# Editing a nanobody against a Comamonadaceae helix-turn-helix regulator

The target was a helix-turn-helix transcriptional regulator from Comamonadaceae, or possibly one domain of it.

Target sequence: MQTLKPIRSLLGVTQKELGVGIECSQGNIANYESGLQSMPVHVAVRLIDFALGRGLSVTLDQVYGRDPLPELAQPAAQEQGHA

Starting nanobody, numbered sequentially along the chain: EVQLVESGGGLVQPGGSLRLSCAASGFTIDDFAMSWVRQAPGKGLEWVSYINDAGDRTNYADSVKGRFTISRDNSKNTLYLQMNSLRAEDTASYYCARGIYGPLPGGVWGQGTLVTVSS

A model of the two together, with the target as the first chain:
């Protein structure tokens, strides 16, 4: 899927790190990015949750390339502090 | 192994300029968005700017827009922040990070470089 690598780039993680975060092997991530394997919807939902935890909000339509990725302004997690 | 190292901080008068550098090692920045965040003394982290992997899309916090410019040089594996028209409220430790939103648990980010803007 052509959208996964751009999303992973924005998140700043390697294929292995993304795989840990969304419970897939690095090989699965590589196959999804190259188009050799389609990403199941339950994996796409985990990707959305993983991205949201890092302040990146994406929809299923954006993950599957039906909508463009949004132009990002400021992250939702802008002042994540200890007290 | 995987490191980001910031440099270029220092003491500067209001209205002055500084250029921060962030040298990456153990990985190449080519495939990653990169960001700058800052932390004023005794305060929380504030996102400052990001640049995408290609370098053709950038954005800035409203507090620095028009004064700061993020750039990257992939051939030198280095991220930059040009800071102009500095103000006292820009005093902070500045950190670079891999990814669009700065340091998260398990993320790659540096030790910071201190910028002090004072008369």

All structures and changes in binding described here were computed, not measured.

## F32W

Enlarging Phe32 in CDR1 to tryptophan lowered predicted affinity. The phenyl ring had rested against the target's Gly12 and Val13, whereas the mutant could not be placed reliably. The indole may have been too bulky for this loop, and the starting design remained the parent.

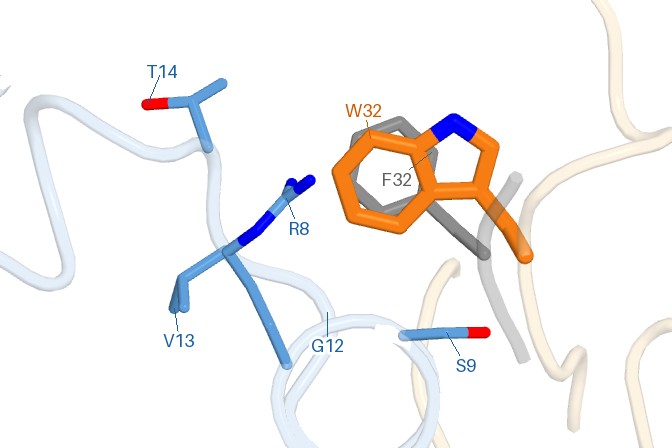
F32W beside target Ser9, Gly12 and Val13, with the old side chain gray, the new one orange and target residues blue. These views use one predicted model apiece and draw its polar contacts as dashes; some don't hold up in repeat predictions, and the text doesn't count them.

## Y50L and G102Y

The mutant combining Y50L in CDR2 with G102Y in CDR3 scored far above the parent. Leu50 gave up a hydrogen bond to the backbone of target Leu72 but still packed against that residue. Where Gly102 had made no lasting contact, Tyr102 lay against target Arg54 and Gln78 and hydrogen-bonded to the latter.

The nanobody also shifted, gaining packing through Asp31, Asp53 and Arg57 while losing some through Ile100 and Tyr101. The new aromatic surface plausibly helped, although neither edit was tested alone. Both were carried forward.

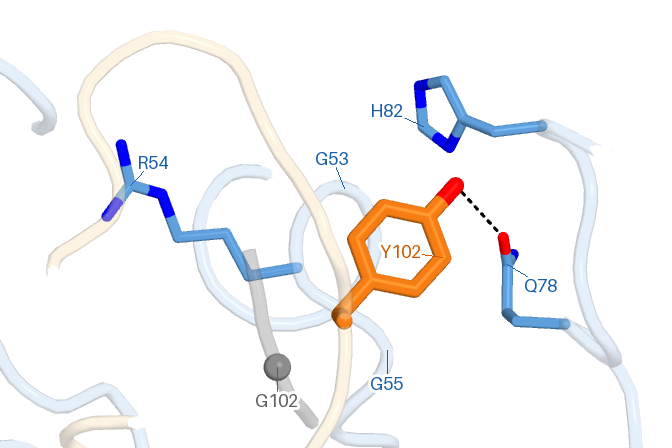
G102Y with target Gly53, Arg54, Gly55 and Gln78.

## R98I and Y102E

Predicted affinity was far lower with the CDR3 edits R98I and Y102E, and no dependable binding mode emerged. Isoleucine could reproduce neither Arg98's salt bridge to target Glu17 nor its hydrogen bond to the target backbone at Gly12. Glutamate removed the ring that had met target Arg54 and Gln78. Either loss could have been responsible.

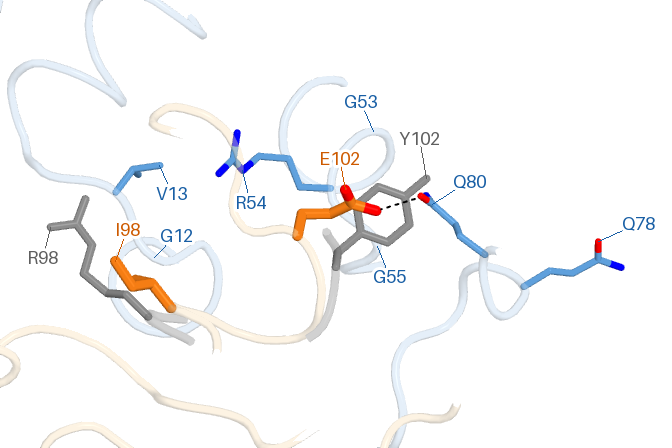
R98I and Y102E with target Gly12, Arg54 and Gln78.

## R57W

With R57W in CDR2, the mutant scored about level with the parent and was not kept. Arg57 had leaned on target Leu72, and tryptophan also reached neighbouring Glu71. The binder moved, however, and its Leu104 lost contact with target Arg54, perhaps cancelling any gain.

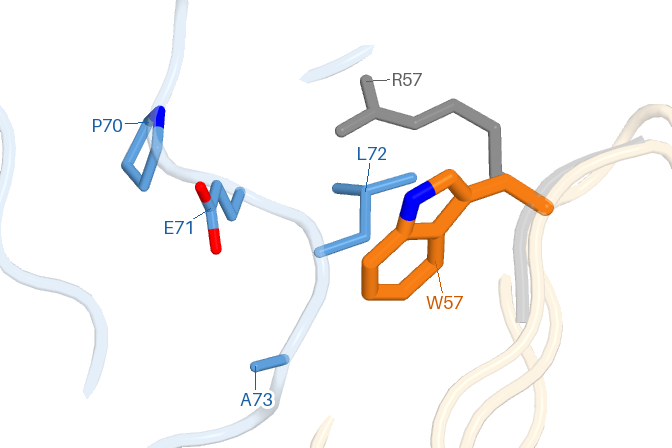
R57W beside target Glu71 and Leu72.

## G99Y

Tyrosine in place of Gly99 in CDR3 scored far below the parent. Glycine had only grazed the target from Ser9 to Gly12, and the mutant's placement was uncertain. Those sparse contacts probably concealed a tight space with no room for a ring.

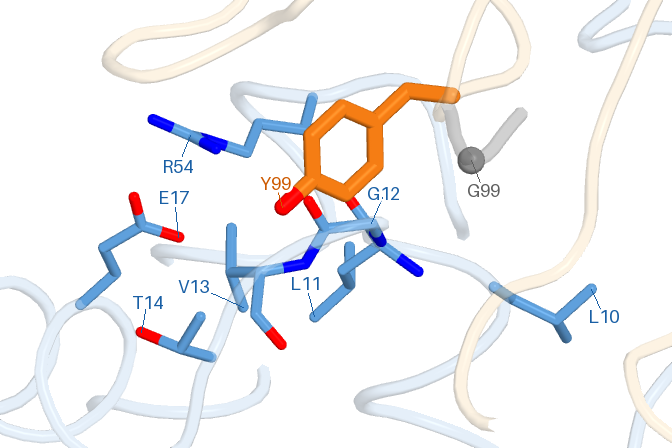
G99Y overlaid on the parent's pose, near target Leu10, Leu11 and Gly12.

## Y101G and L104R

Together, Y101G and L104R in CDR3 gave higher predicted affinity, and both entered the parent. Tyr101 had only brushed target Gln74 and Pro75, so glycine sacrificed little contact, while the binder's Ile100 gained packing against that proline. Arg104 lay against target Arg54 as leucine had, despite bringing like charges together. Removing the ring may have let CDR3 settle more closely, but the two contributions were not separated.

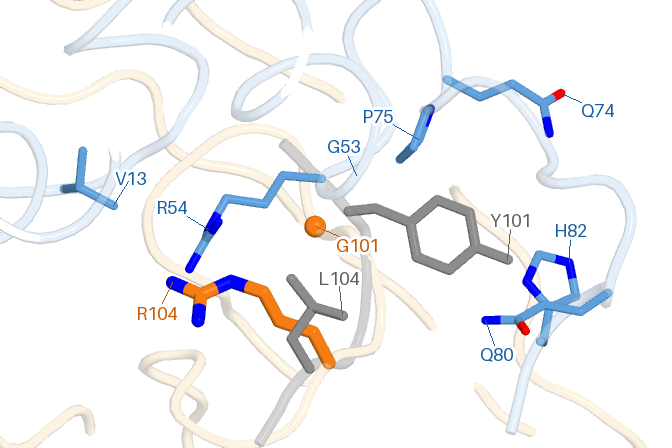
Y101G and L104R with target Arg54, Gln74 and Pro75.

## G99V and P103K

The CDR3 pair G99V and P103K scored far below the parent and yielded no convincing complex. Gly99 had skimmed target Ser9 to Gly12, and Pro103 had lightly touched target His82. Crowding at position 99 would agree with G99Y, although losing proline's rigidity could also have mattered.

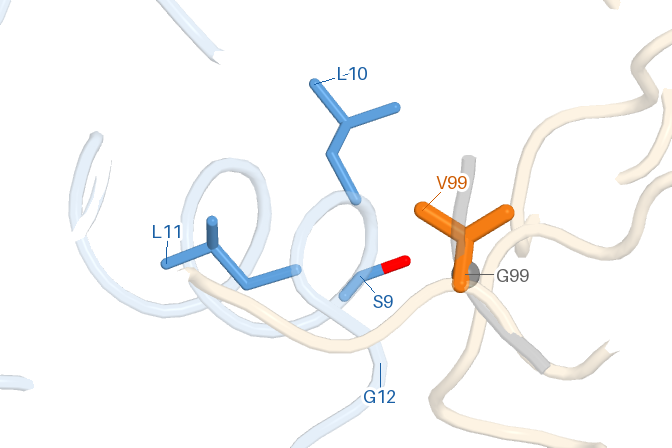
G99V overlaid on the parent's pose, beside target Ser9 to Gly12.

## T58N

Predicted affinity was higher when Thr58 in CDR2 became asparagine, and the edit was retained. Both side chains made only marginal contact with target Leu72, so the contacts did not explain the gain.

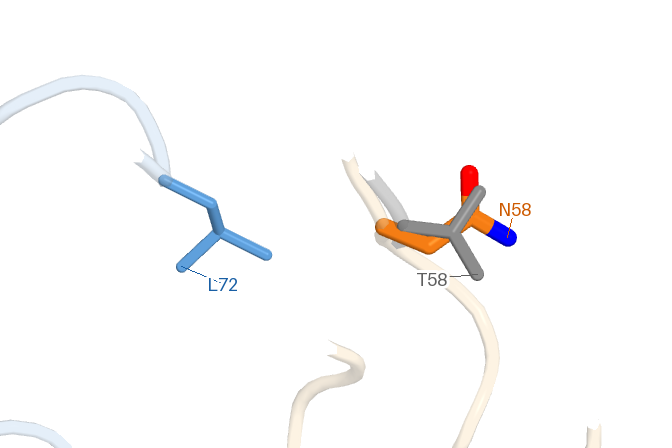
T58N near target Leu72.

## A54D and D56G

Introducing A54D and D56G into CDR2 left predicted affinity essentially unchanged, and the parent stood. Neither position engaged the target steadily before or after, although the binder's Asp53 stopped packing against target Ser9.

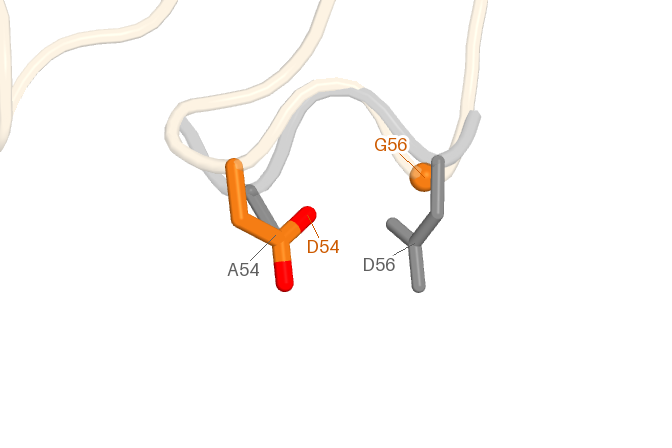
A54D and D56G, with no target residue near enough to draw.

## D31Y and R57W

A mutant carrying D31Y in CDR1 and R57W in CDR2 scored far below the parent. Asp31 had formed a salt bridge with target Lys5 and a backbone hydrogen bond to target Ser9, whereas Tyr31 scarcely reached that serine. Arg57 by now formed a salt bridge with target Glu71, which tryptophan replaced with packing alone. The binder's Asp53 also lost its bridge to target Lys5, and its Ile100 left target Pro75.

The earlier tolerance of R57W pointed toward D31Y, but Arg57 had lacked its salt bridge then, so both edits may have cost useful charge pairs.

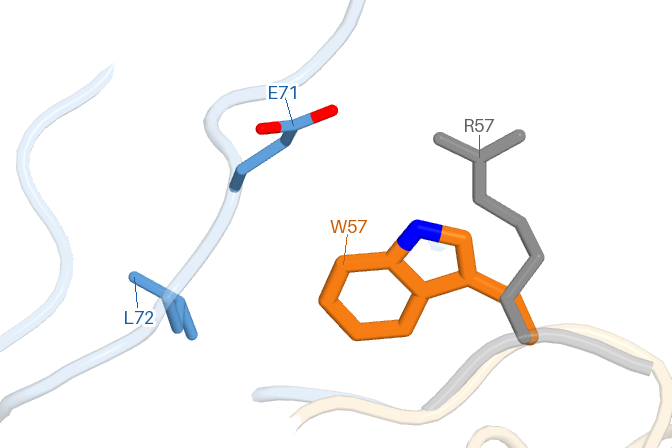
R57W with target Glu71 and Leu72.

## R57P and I100K

Combining R57P in CDR2 with I100K in CDR3 gave far lower predicted affinity and no reliable pose. Ile100 had nestled among target Leu10, Gly55, Leu56 and Pro75, sharing a backbone hydrogen bond with Leu10. A charged lysine probably suited this nonpolar patch poorly. Proline, meanwhile, removed the charge paired with target Glu71 and may have distorted CDR2.

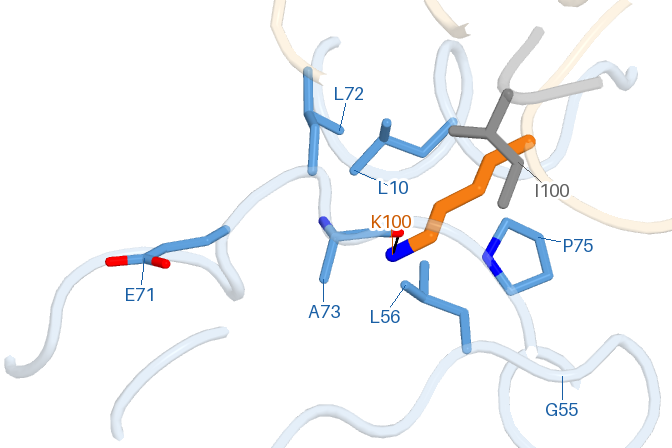
I100K among target Leu10, Gly55, Leu56 and Pro75.

## D53T and R98K

With D53T in CDR2 and R98K in CDR3, the design scored far below the parent. Thr53 lost aspartate's salt bridge to target Lys5 and most of its contact with target Ser9. Lys98 preserved the hydrogen bond and packing at target Gly12 but not the bridge to target Glu17, suggesting that this pairing needed arginine's reach. Packing by the binder's Asp31, Trp47 and Tyr102 also diminished, and neither edit could be singled out.

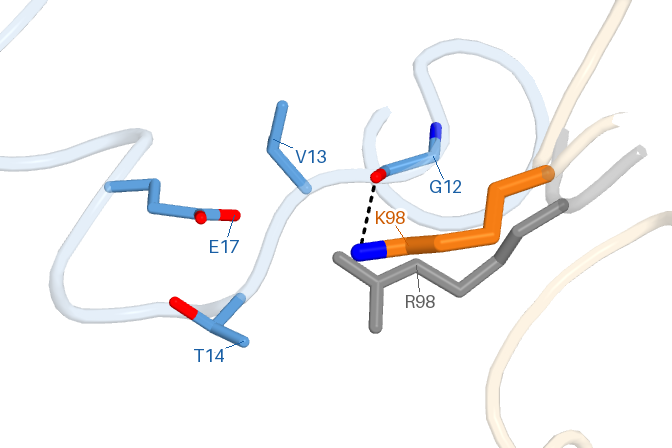
R98K with target Gly12 and Glu17.

## F32T and Y102V

Predicted affinity was much lower after F32T in CDR1 and Y102V in CDR3. Thr32 traded packing against target Gly12 and Val13 for a hydrogen bond to the target backbone at Ser9. Tyr102 had by then spanned target Gly53, Arg54, Gly55, Pro75 and Gln78, of which valine reached only Arg54 and Pro75. The binder's Asp31 also disengaged from target Lys5. The smaller side chains apparently could not replace the coverage of the two rings.

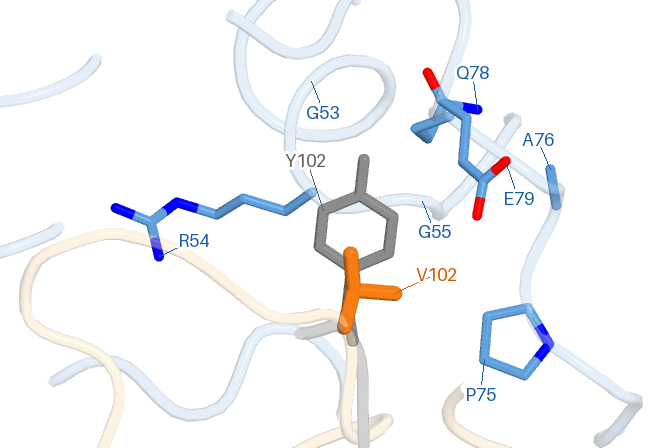
Y102V with target Gly53, Arg54, Gly55, Pro75 and Gln78.

## A54D

On its own, A54D in CDR2 scored on a par with the parent and was not adopted. The position still had no stable target contact. The binder's Asp53 again lost its packing against target Ser9, apparently at little cost.

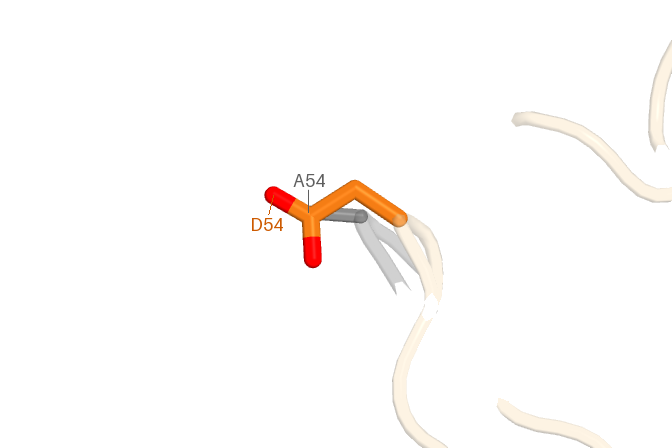
A54D, with no target residue close enough to show.

## D56G

The single CDR2 edit D56G scored below the parent. Neither aspartate nor glycine held a contact with the target, but the binder's Asp53 lost its salt bridge to target Lys5. This suggested an indirect effect that depended on the surrounding loop, since neither that loss nor the penalty had appeared alongside A54D.

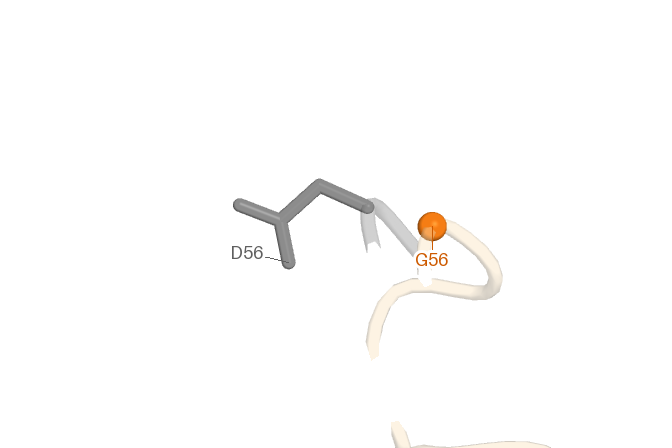
D56G, with no target residue within drawing distance.

## A33P

Replacing Ala33 in CDR1 with proline gave far lower predicted affinity and left the pose unresolved. Alanine had packed against target Leu10 while its backbone hydrogen-bonded to both the backbone and side chain of target Ser9. Proline lacks an amide hydrogen and restricts the chain, which probably broke this pairing.

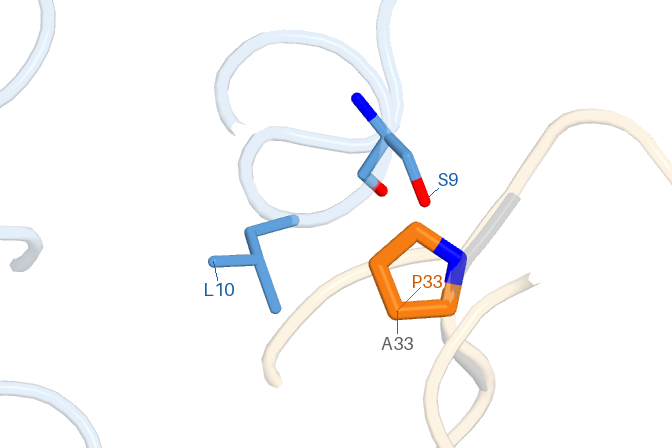
A33P overlaid on the parent's pose, beside target Ser9 and Leu10.

## The resulting design

The best design was the parent established by T58N, carrying Y50L, T58N, Y101G, G102Y and L104R. Its predicted affinity was far higher than that of the starting nanobody, and its interface was modelled with confidence.

Final sequence: EVQLVESGGGLVQPGGSLRLSCAASGFTIDDFAMSWVRQAPGKGLEWVSLINDAGDRNNYADSVKGRFTISRDNSKNTLYLQMNSLRAEDTASYYCARGIGYPRPGGVWGQGTLVTVSS

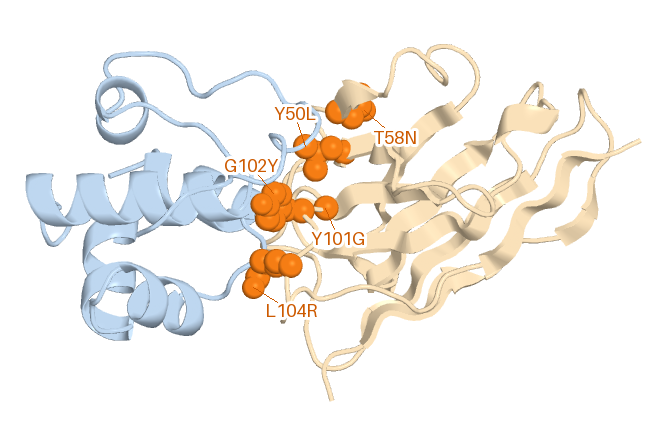
The final complex, with the target pale blue, the binder pale orange and side chains that differ from the start as orange spheres.

## What the target wanted from a binder

The predictions favored a close fit to the target from Ser9 to Val13, with backbone hydrogen bonds from the binder's Ala33 and Ile100, phenylalanine at position 32 and glycine at 99. Around this core they favored complementary charges: binder Asp31 and Asp53 facing target Lys5, binder Arg98 facing target Glu17 and, less certainly, binder Arg57 facing target Glu71.

Elsewhere, the preferred designs offered nonpolar or aromatic surface. Binder Ile100 met the patch around target Leu10 and Leu56, binder Tyr102 covered target Gly53 to Gly55, Pro75 and Gln78, and binder Leu50 met target Leu72. The binder's Trp47 and Asn59 also held the target loop from Leu72 to Pro75 but were never varied. Asn58 and the Gly101–Arg104 pair were favored in the binder for less evident reasons.

The predictions argued against proline at binder position 33, bulk at 99, tryptophan at 32 and D56G alone. Judged only from paired edits, they also disfavored charge at 100, removal of the ring at 102 and loss of the salt bridges.